# Tuning a nanobody against sporulation protein YqfC

The target is sporulation protein YqfC from unclassified Candidatus Arthromitus: MGKFIDDIKDVMVNKLDIPREIVKNSYKVIIDGDEFITIENHKGILKFQSDEIILRVDGGNFIIKGSKFVIVYISGKTIKLMGNIRGVNYDQL

The starting nanobody, numbered sequentially like the target, is: EVQLVESGGGLVQPGGSLRLSCTTSTSLSSILVMGWYRQAPGKQRELVASIQSNGGTYYADSMKGRFTISRDNARNTVFLEMNNLTTEDTAVYYCNALRIRRDGEIDEYWGQGTQVTVSS

Predicted complex (target, then binder):
Amino acid sequence: MGKFIDDIKDVMVNKLDIPREIVKNSYKVIIDGDEFITIENHKGILKFQSDEIILRVDGGNFIIKGSKFVIVYISGKTIKLMGNIRGVNYDQL
Amino acid sequence: EVQLVESGGGLVQPGGSLRLSCTTSTSLSSILVMGWYRQAPGKQRELVASIQSNGGTYYADSMKGRFTISRDNARNTVFLEMNNLTTEDTAVYYCNALRIRRDGEIDEYWGQGTQVTVSS
């Protein structure tokens, strides 16, 4: 239970402030528990390893760190992953 | 540029088994993930199972314990072994391949599908 809250805190460290008028074209990240993460409107996969995934997104790279990552599905610009999520970061280009 | 050919579908009795095969025109090591999807009449296409280049697998919850995905790199083939089939497994089964291009974009390839019919 505390691990899920800690994972949410890691996502919130970057405090993305997405203006409401621009949300249409923004990427969206959904973390479901500590096992599933879905990224909508990504622009490609730059790295896919069992402990680190790097996605190109609008304005930068989205980095997912953890272990045992597998792809559940990819549809269009949406990717759903399963694994042990340790943290996420956004690196602005 | 990647061709996928499914085989192994057919008619089977409830409780029976089938083994689907998907052969690729390129090395499996160049493909990030291979997957099996199915679509029953009037329903949306749904994931059945997937297998990554590193051997990691995922199964949809309803398939766990009955279906097994595996790969044979030497034959460029991915298999789906389906056991204890029921009429609810009747669908067209599609092979899917995802390949990362050098620029990070994802190329998606689909086979034409193979019919699986479970009927007494």

Every verdict on binding here comes from scoring the interfaces of predicted structures, so neither structures nor outcomes are measured.

## 1. Positions 50, 56 and 58

The first candidate changes the binder's CDR2: S to L at position 50, G to V at 56 and Y to V at 58. S50 hydrogen-bonds to the backbone of target I71, G56 grazes target V70, and Y58 rests on target V72 and M82. Should we expect a downgrade?

Yes, a large one is predicted. No reliable bound arrangement emerges, and we cannot apportion blame among the substitutions. The starting design remains the current lead.

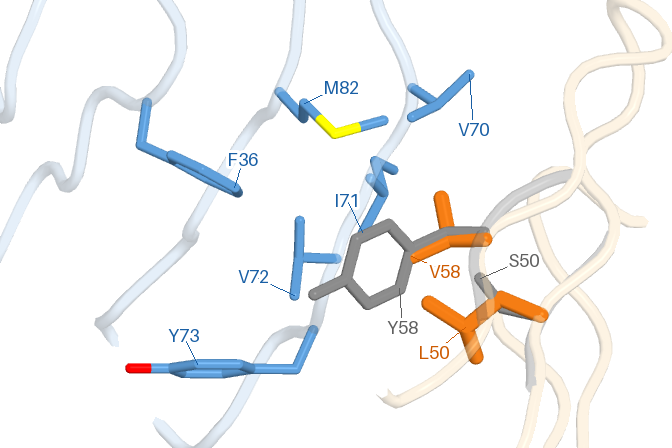
Y to V at position 58 and S to L at 50 are overlaid on the earlier pose, with old side chains gray, new ones orange, and target residues, including I71, V72 and M82, blue. The close-ups each come from a single predicted structure, whose polar contacts are dashed; the text counts only contacts that most of the models share.

## 2. Position 54

Binder N54 only brushes the target's S50. Would N to S at position 54 hurt the grip?

No, predicted binding holds steady. Serine makes no lasting target contact, suggesting that this position contributes little. The current lead keeps N54.

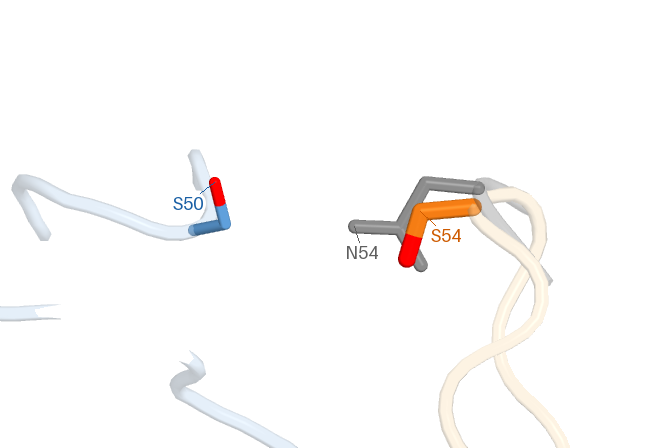
N to S at position 54 appears beside target S50.

## 3. Position 52

Binder Q52 lies against target F48 and V70 and hydrogen-bonds to the I71 backbone. Could Q to N at position 52 give a tighter hold?

Yes, the modelled hold is tighter, and this becomes the current lead. Asparagine keeps the hydrogen bond and sits against target V70 and I71, while binder S50 gains a bond to the backbone of target V72. In this setting, the shorter amide may let CDR2 settle better against the strand.

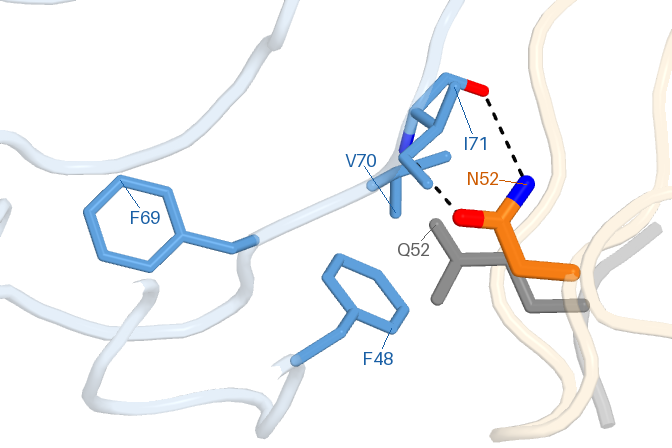
Q to N at position 52 is shown with target F48, V70 and I71.

## 4. Positions 50, 100 and 106

Now take S to T at position 50, with I to V at 100 and I to T at 106 in CDR3. S50 bonds to the target backbone at I71 and V72; both isoleucines touch target I45, and I106 also reaches I74. Is binding gained or reduced?

Gained, by prediction, and all three substitutions carry forward. T50 preserves the hydroxyl and its bonds, and V100 and T106 still meet target I45. Yet position 106 loses target I74, and binder framework residue L47 loses target V72. The contacts do not explain the gain, and no single substitution can take the credit.

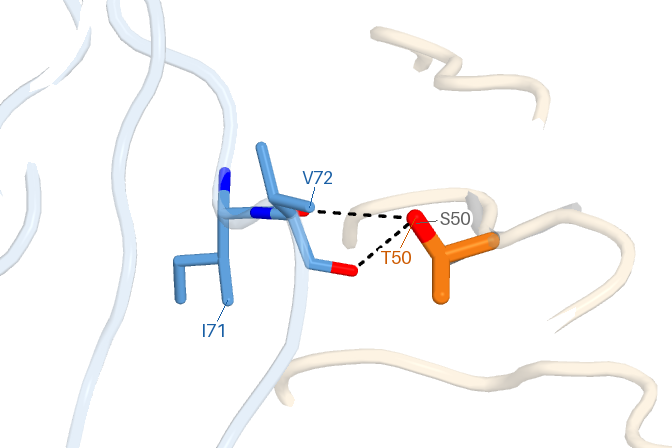
S to T at position 50 faces target I71 and V72.

## 5. Position 32

In CDR1, L32 leans on target F48 and I71. Would L to I at position 32 count as affinity maturation?

No, computed affinity stays flat, and L32 remains. Isoleucine keeps both partners and adds target I45, so this hydrophobic patch seems to accept either isomer.

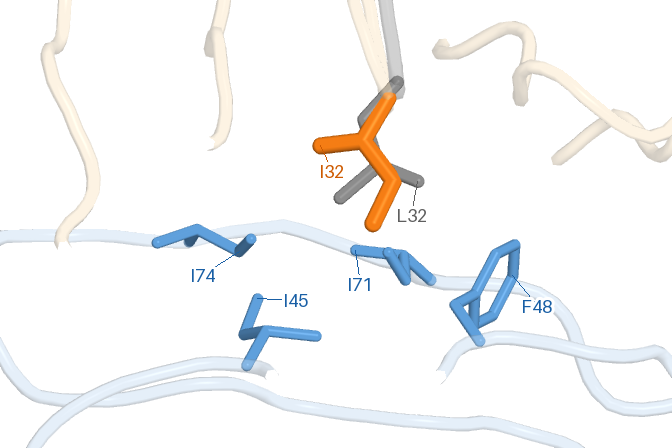
L to I at position 32 sits among target I45, F48, I71 and I74.

## 6. Position 58

Binder Y58 now covers target F36, V72 and M82. Which way does Y to D at position 58 shift affinity?

Sharply downward, in the prediction, so Y58 stays. The candidate has no dependable placement on the target. Aspartate probably fails because it removes a broad aromatic surface and brings charge to a nonpolar patch.

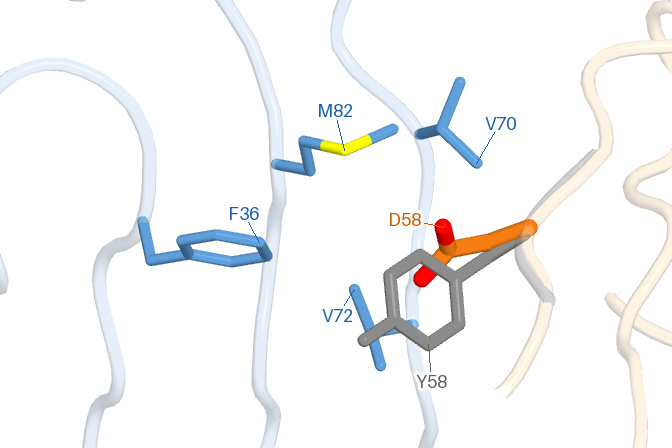
Y to D at position 58 is overlaid on the earlier pose near target F36, V72 and M82.

## 7. Positions 52, 57 and 58

Consider N to Y at position 52, T to L at 57 and Y to M at 58. N52 touches target V70 and I71, bonding to the latter's backbone; T57 skims target V70 and M82; Y58 covers its nonpolar patch. Is this a downgrade from the current lead?

Yes, a severe predicted downgrade, and it is dropped. Without a trustworthy complex, we can only suspect the lost amide at 52, the lost ring at 58, or the combination with L57.

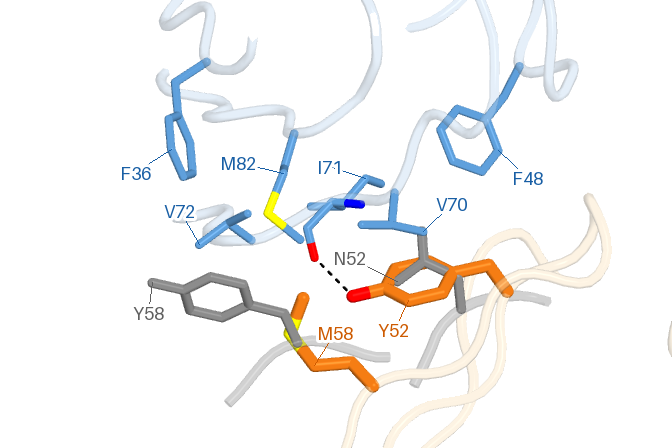
N to Y at position 52 and Y to M at 58 appear with target F36, F48, I71 and M82.

## 8. Positions 32, 50 and 52

This candidate combines L to I at position 32, T to N at 50 and N to Q at 52. L32 touches target F48 and I71, while T50 and N52 bond to the backbone of the I71 strand. Would these conservative substitutions hurt the grip?

Yes, modelled binding weakens, and the current lead stands. The backbone bonds survive, and binder Y37 adds one to target I74, but position 32 loses target I71 and binder Y58 loses target F36. Poorer packing may outweigh the extra bond.

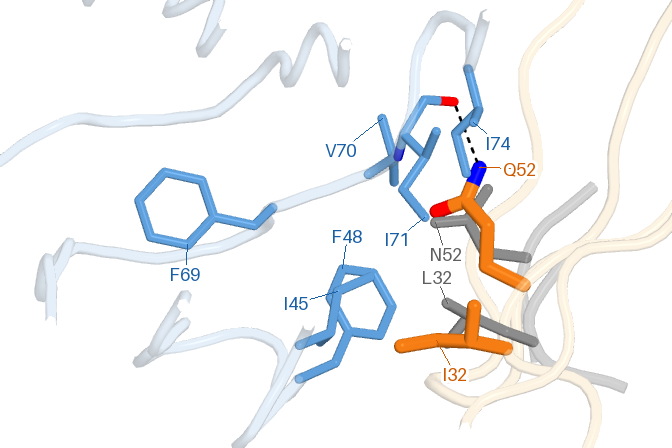
N to Q at position 52 and L to I at 32 are drawn with target I45, F48, V70 and I71.

## 9. Position 56

Binder G56 hardly reaches target V70. Could G to W at position 56 tighten the hold?

No, the predicted hold is looser, so glycine stays. Tryptophan spreads over target K68, F69 and V70, and binder L47 picks up target Y73. Added contacts do not explain a loss; perhaps the loop needs a backbone shape that glycine adopts more easily.

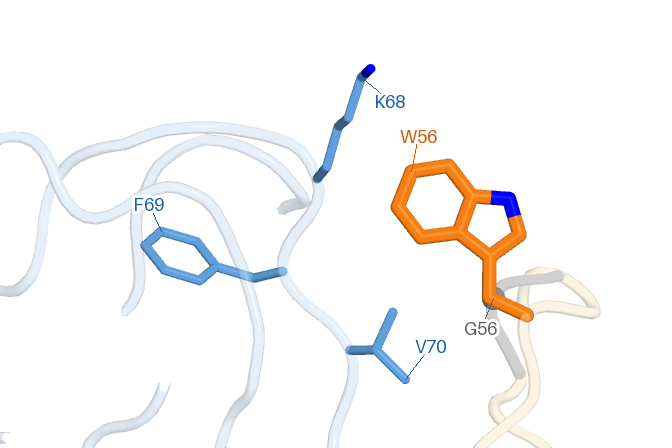
G to W at position 56 lies beside target K68, F69 and V70.

## 10. Position 98

In CDR3, L98 rests against target I74. Do we gain or lose binding with L to S at position 98?

We gain a great deal of predicted binding, and this becomes the current lead. Serine still touches I74, while binder L47, T106 and E108 pick up target V72, I74 and S75, respectively. Leucine's particular shape may have fitted poorly here.

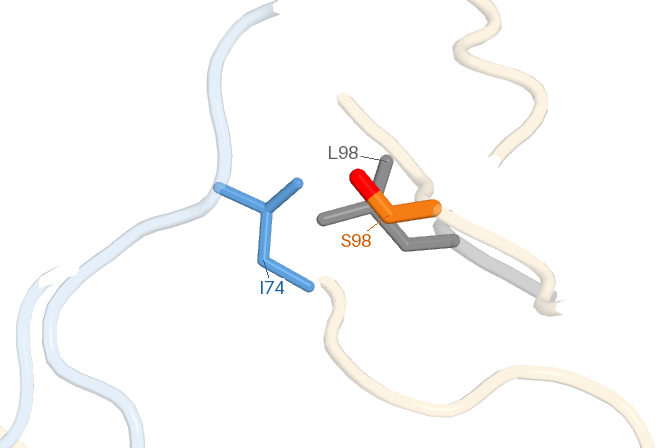
L to S at position 98 is shown against target I74.

## 11. Position 32

With S98 in place, binder L32 still contacts target F48 and I71. Would L to I at position 32 mature affinity now?

No, expected affinity is again flat, and L32 is kept. Isoleucine adds target I45, but binder V100 loses that same residue and L47 loses target V72, which looks like an even trade.

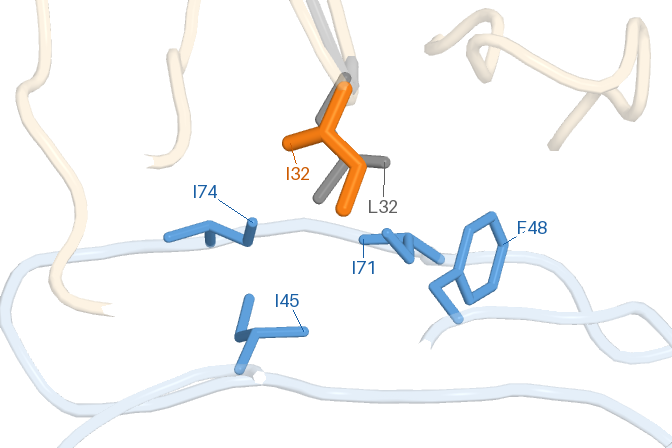
L to I at position 32 appears with target I45, F48, I71 and I74.

## 12. Positions 50, 56 and 58

Next come T to K at position 50, G to H at 56 and Y to W at 58. T50 bonds to the target backbone at I71 and V72, G56 grazes target V70, and Y58 covers target F36, V72 and M82. In which direction does affinity move?

Steeply downward, by computation, and none is kept. No convincing complex forms. All three residues grow, so crowding is plausible, though we cannot isolate a cause.

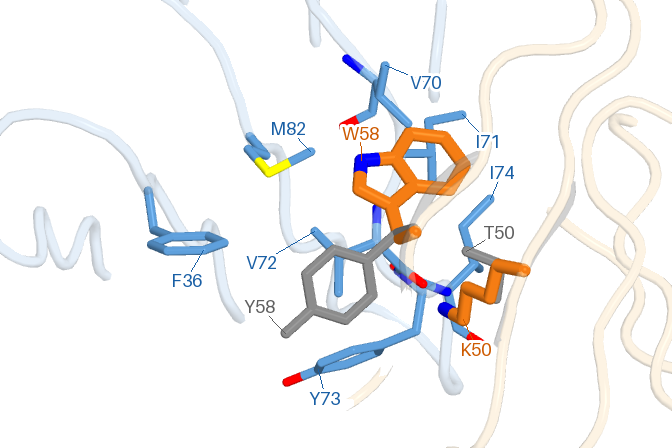
Y to W at position 58 and T to K at 50 are overlaid on the earlier pose near target F36, I71, V72 and M82.

## 13. Position 52

Binder N52 now nestles against target I71 and bonds to its backbone. Should N to F at position 52 be considered a downgrade?

Yes, predicted binding is far worse, and N52 stays. The model cannot place this candidate reliably. Phenylalanine is bulky and its side chain cannot make the hydrogen bond, either of which could matter.

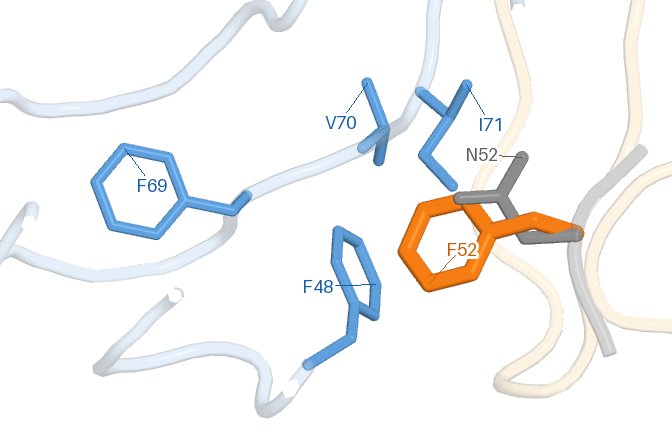
N to F at position 52 is drawn with target F48, V70 and I71.

## 14. Position 98

Binder S98 touches target I74. Would S to I at position 98 hurt the grip?

No, binding is expected to hold steady, and the current lead keeps serine. Isoleucine still meets I74, although binder T106 and E108 stop packing against target I74 and S75. Neither those contacts nor serine's small size and polarity therefore seem essential. The earlier gain more likely reflects removing leucine, which branches farther from the backbone than isoleucine does.

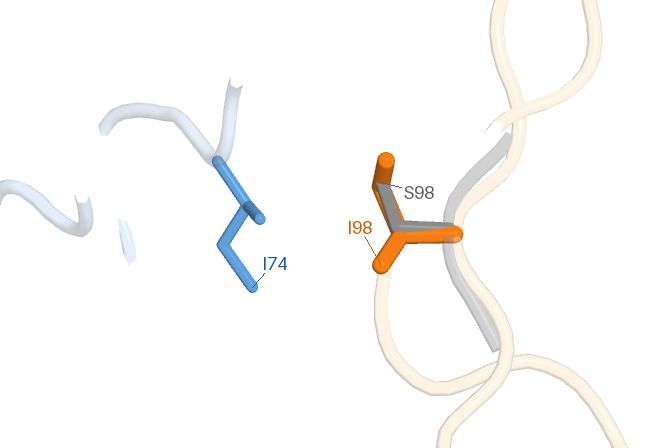
S to I at position 98 appears beside target I74.

## 15. Position 56

Binder G56 still makes only glancing contact with target V70. Could G to I at position 56 give a firmer hold?

No, the modelled hold is much looser, and glycine stays. Isoleucine presses on V70, but binder L32, L47 and T106 lose target F48, V72 and I74, respectively. As with tryptophan, a side chain here may distort the loop, this time disturbing distant contacts.

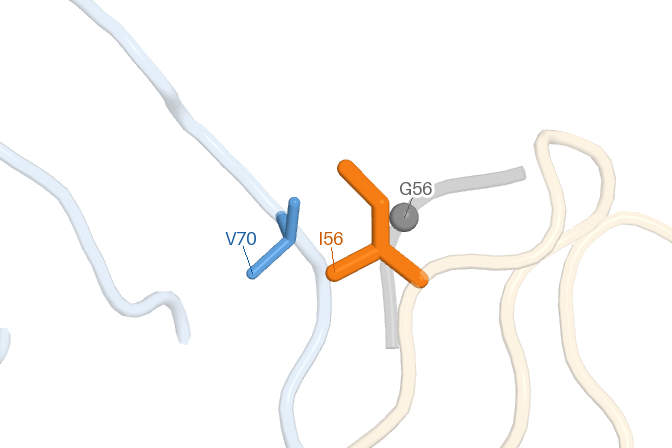
G to I at position 56 faces target V70.

## 16. Position 52

Binder N52 holds target I71 through packing and a backbone hydrogen bond. Is binding gained or reduced with N to Q at position 52 alone?

Neither; predicted binding is about the same, and N52 remains. Glutamine touches target F48 and V70 and bonds to the F69 and I71 backbones, while binder T50 loses its bond to target V72. Asparagine's earlier advantage apparently depends on the surrounding sequence.

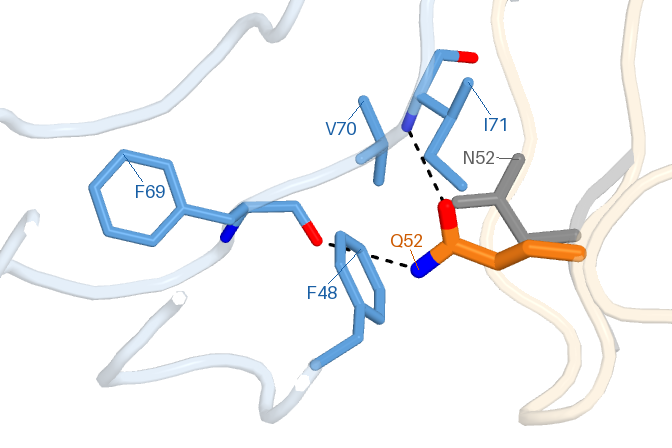
N to Q at position 52 is shown with target F48, F69, V70 and I71.

## What this target wants from a binder

The best design, predicted to bind far better than the start, is: EVQLVESGGGLVQPGGSLRLSCTTSTSLSSILVMGWYRQAPGKQRELVATINSNGGTYYADSMKGRFTISRDNARNTVFLEMNNLTTEDTAVYYCNASRVRRDGETDEYWGQGTQVTVSS

It carries S to T at position 50, Q to N at 52, L to S at 98, I to V at 100 and I to T at 106.

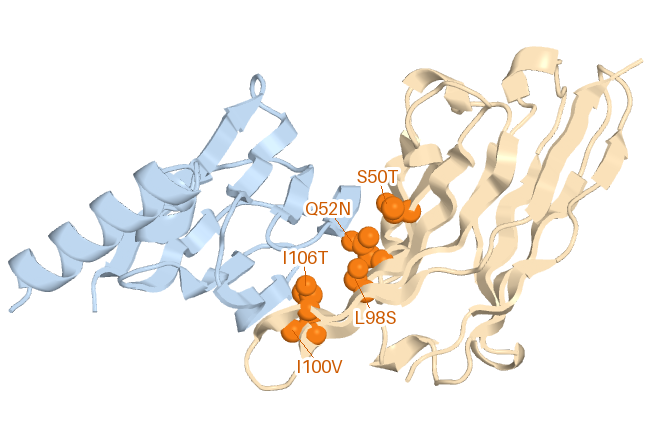
The final complex shows the target in pale blue, the binder in pale orange and the substituted side chains as orange spheres.

The predictions favor a binder that hydrogen-bonds to the target's strand backbone while covering the hydrophobic side chains nearby. In CDR2, that means a small hydroxyl residue at 50 and an amide at 52, facing target I71 and V72. It also means glycine at 56, and tyrosine at 58 over target F36, V72 and M82. In CDR1, leucine or isoleucine at 32 suits target F48 and I71, with binder V33 alongside.

In CDR3, the predictions favor serine or isoleucine over leucine at 98, against target I74, and accept compact V100 and T106 against target I45. The final model also ties this loop down with hydrogen bonds: from the D103 and G104 backbones to target R56 and I45, and from T106 and E108 to the backbone of target G76.

They disfavor an aromatic ring at binder position 52, a bulky side chain at 56 and aspartate at 58. Every candidate that replaces Y58 is predicted to bind far worse, although only aspartate is tried alone.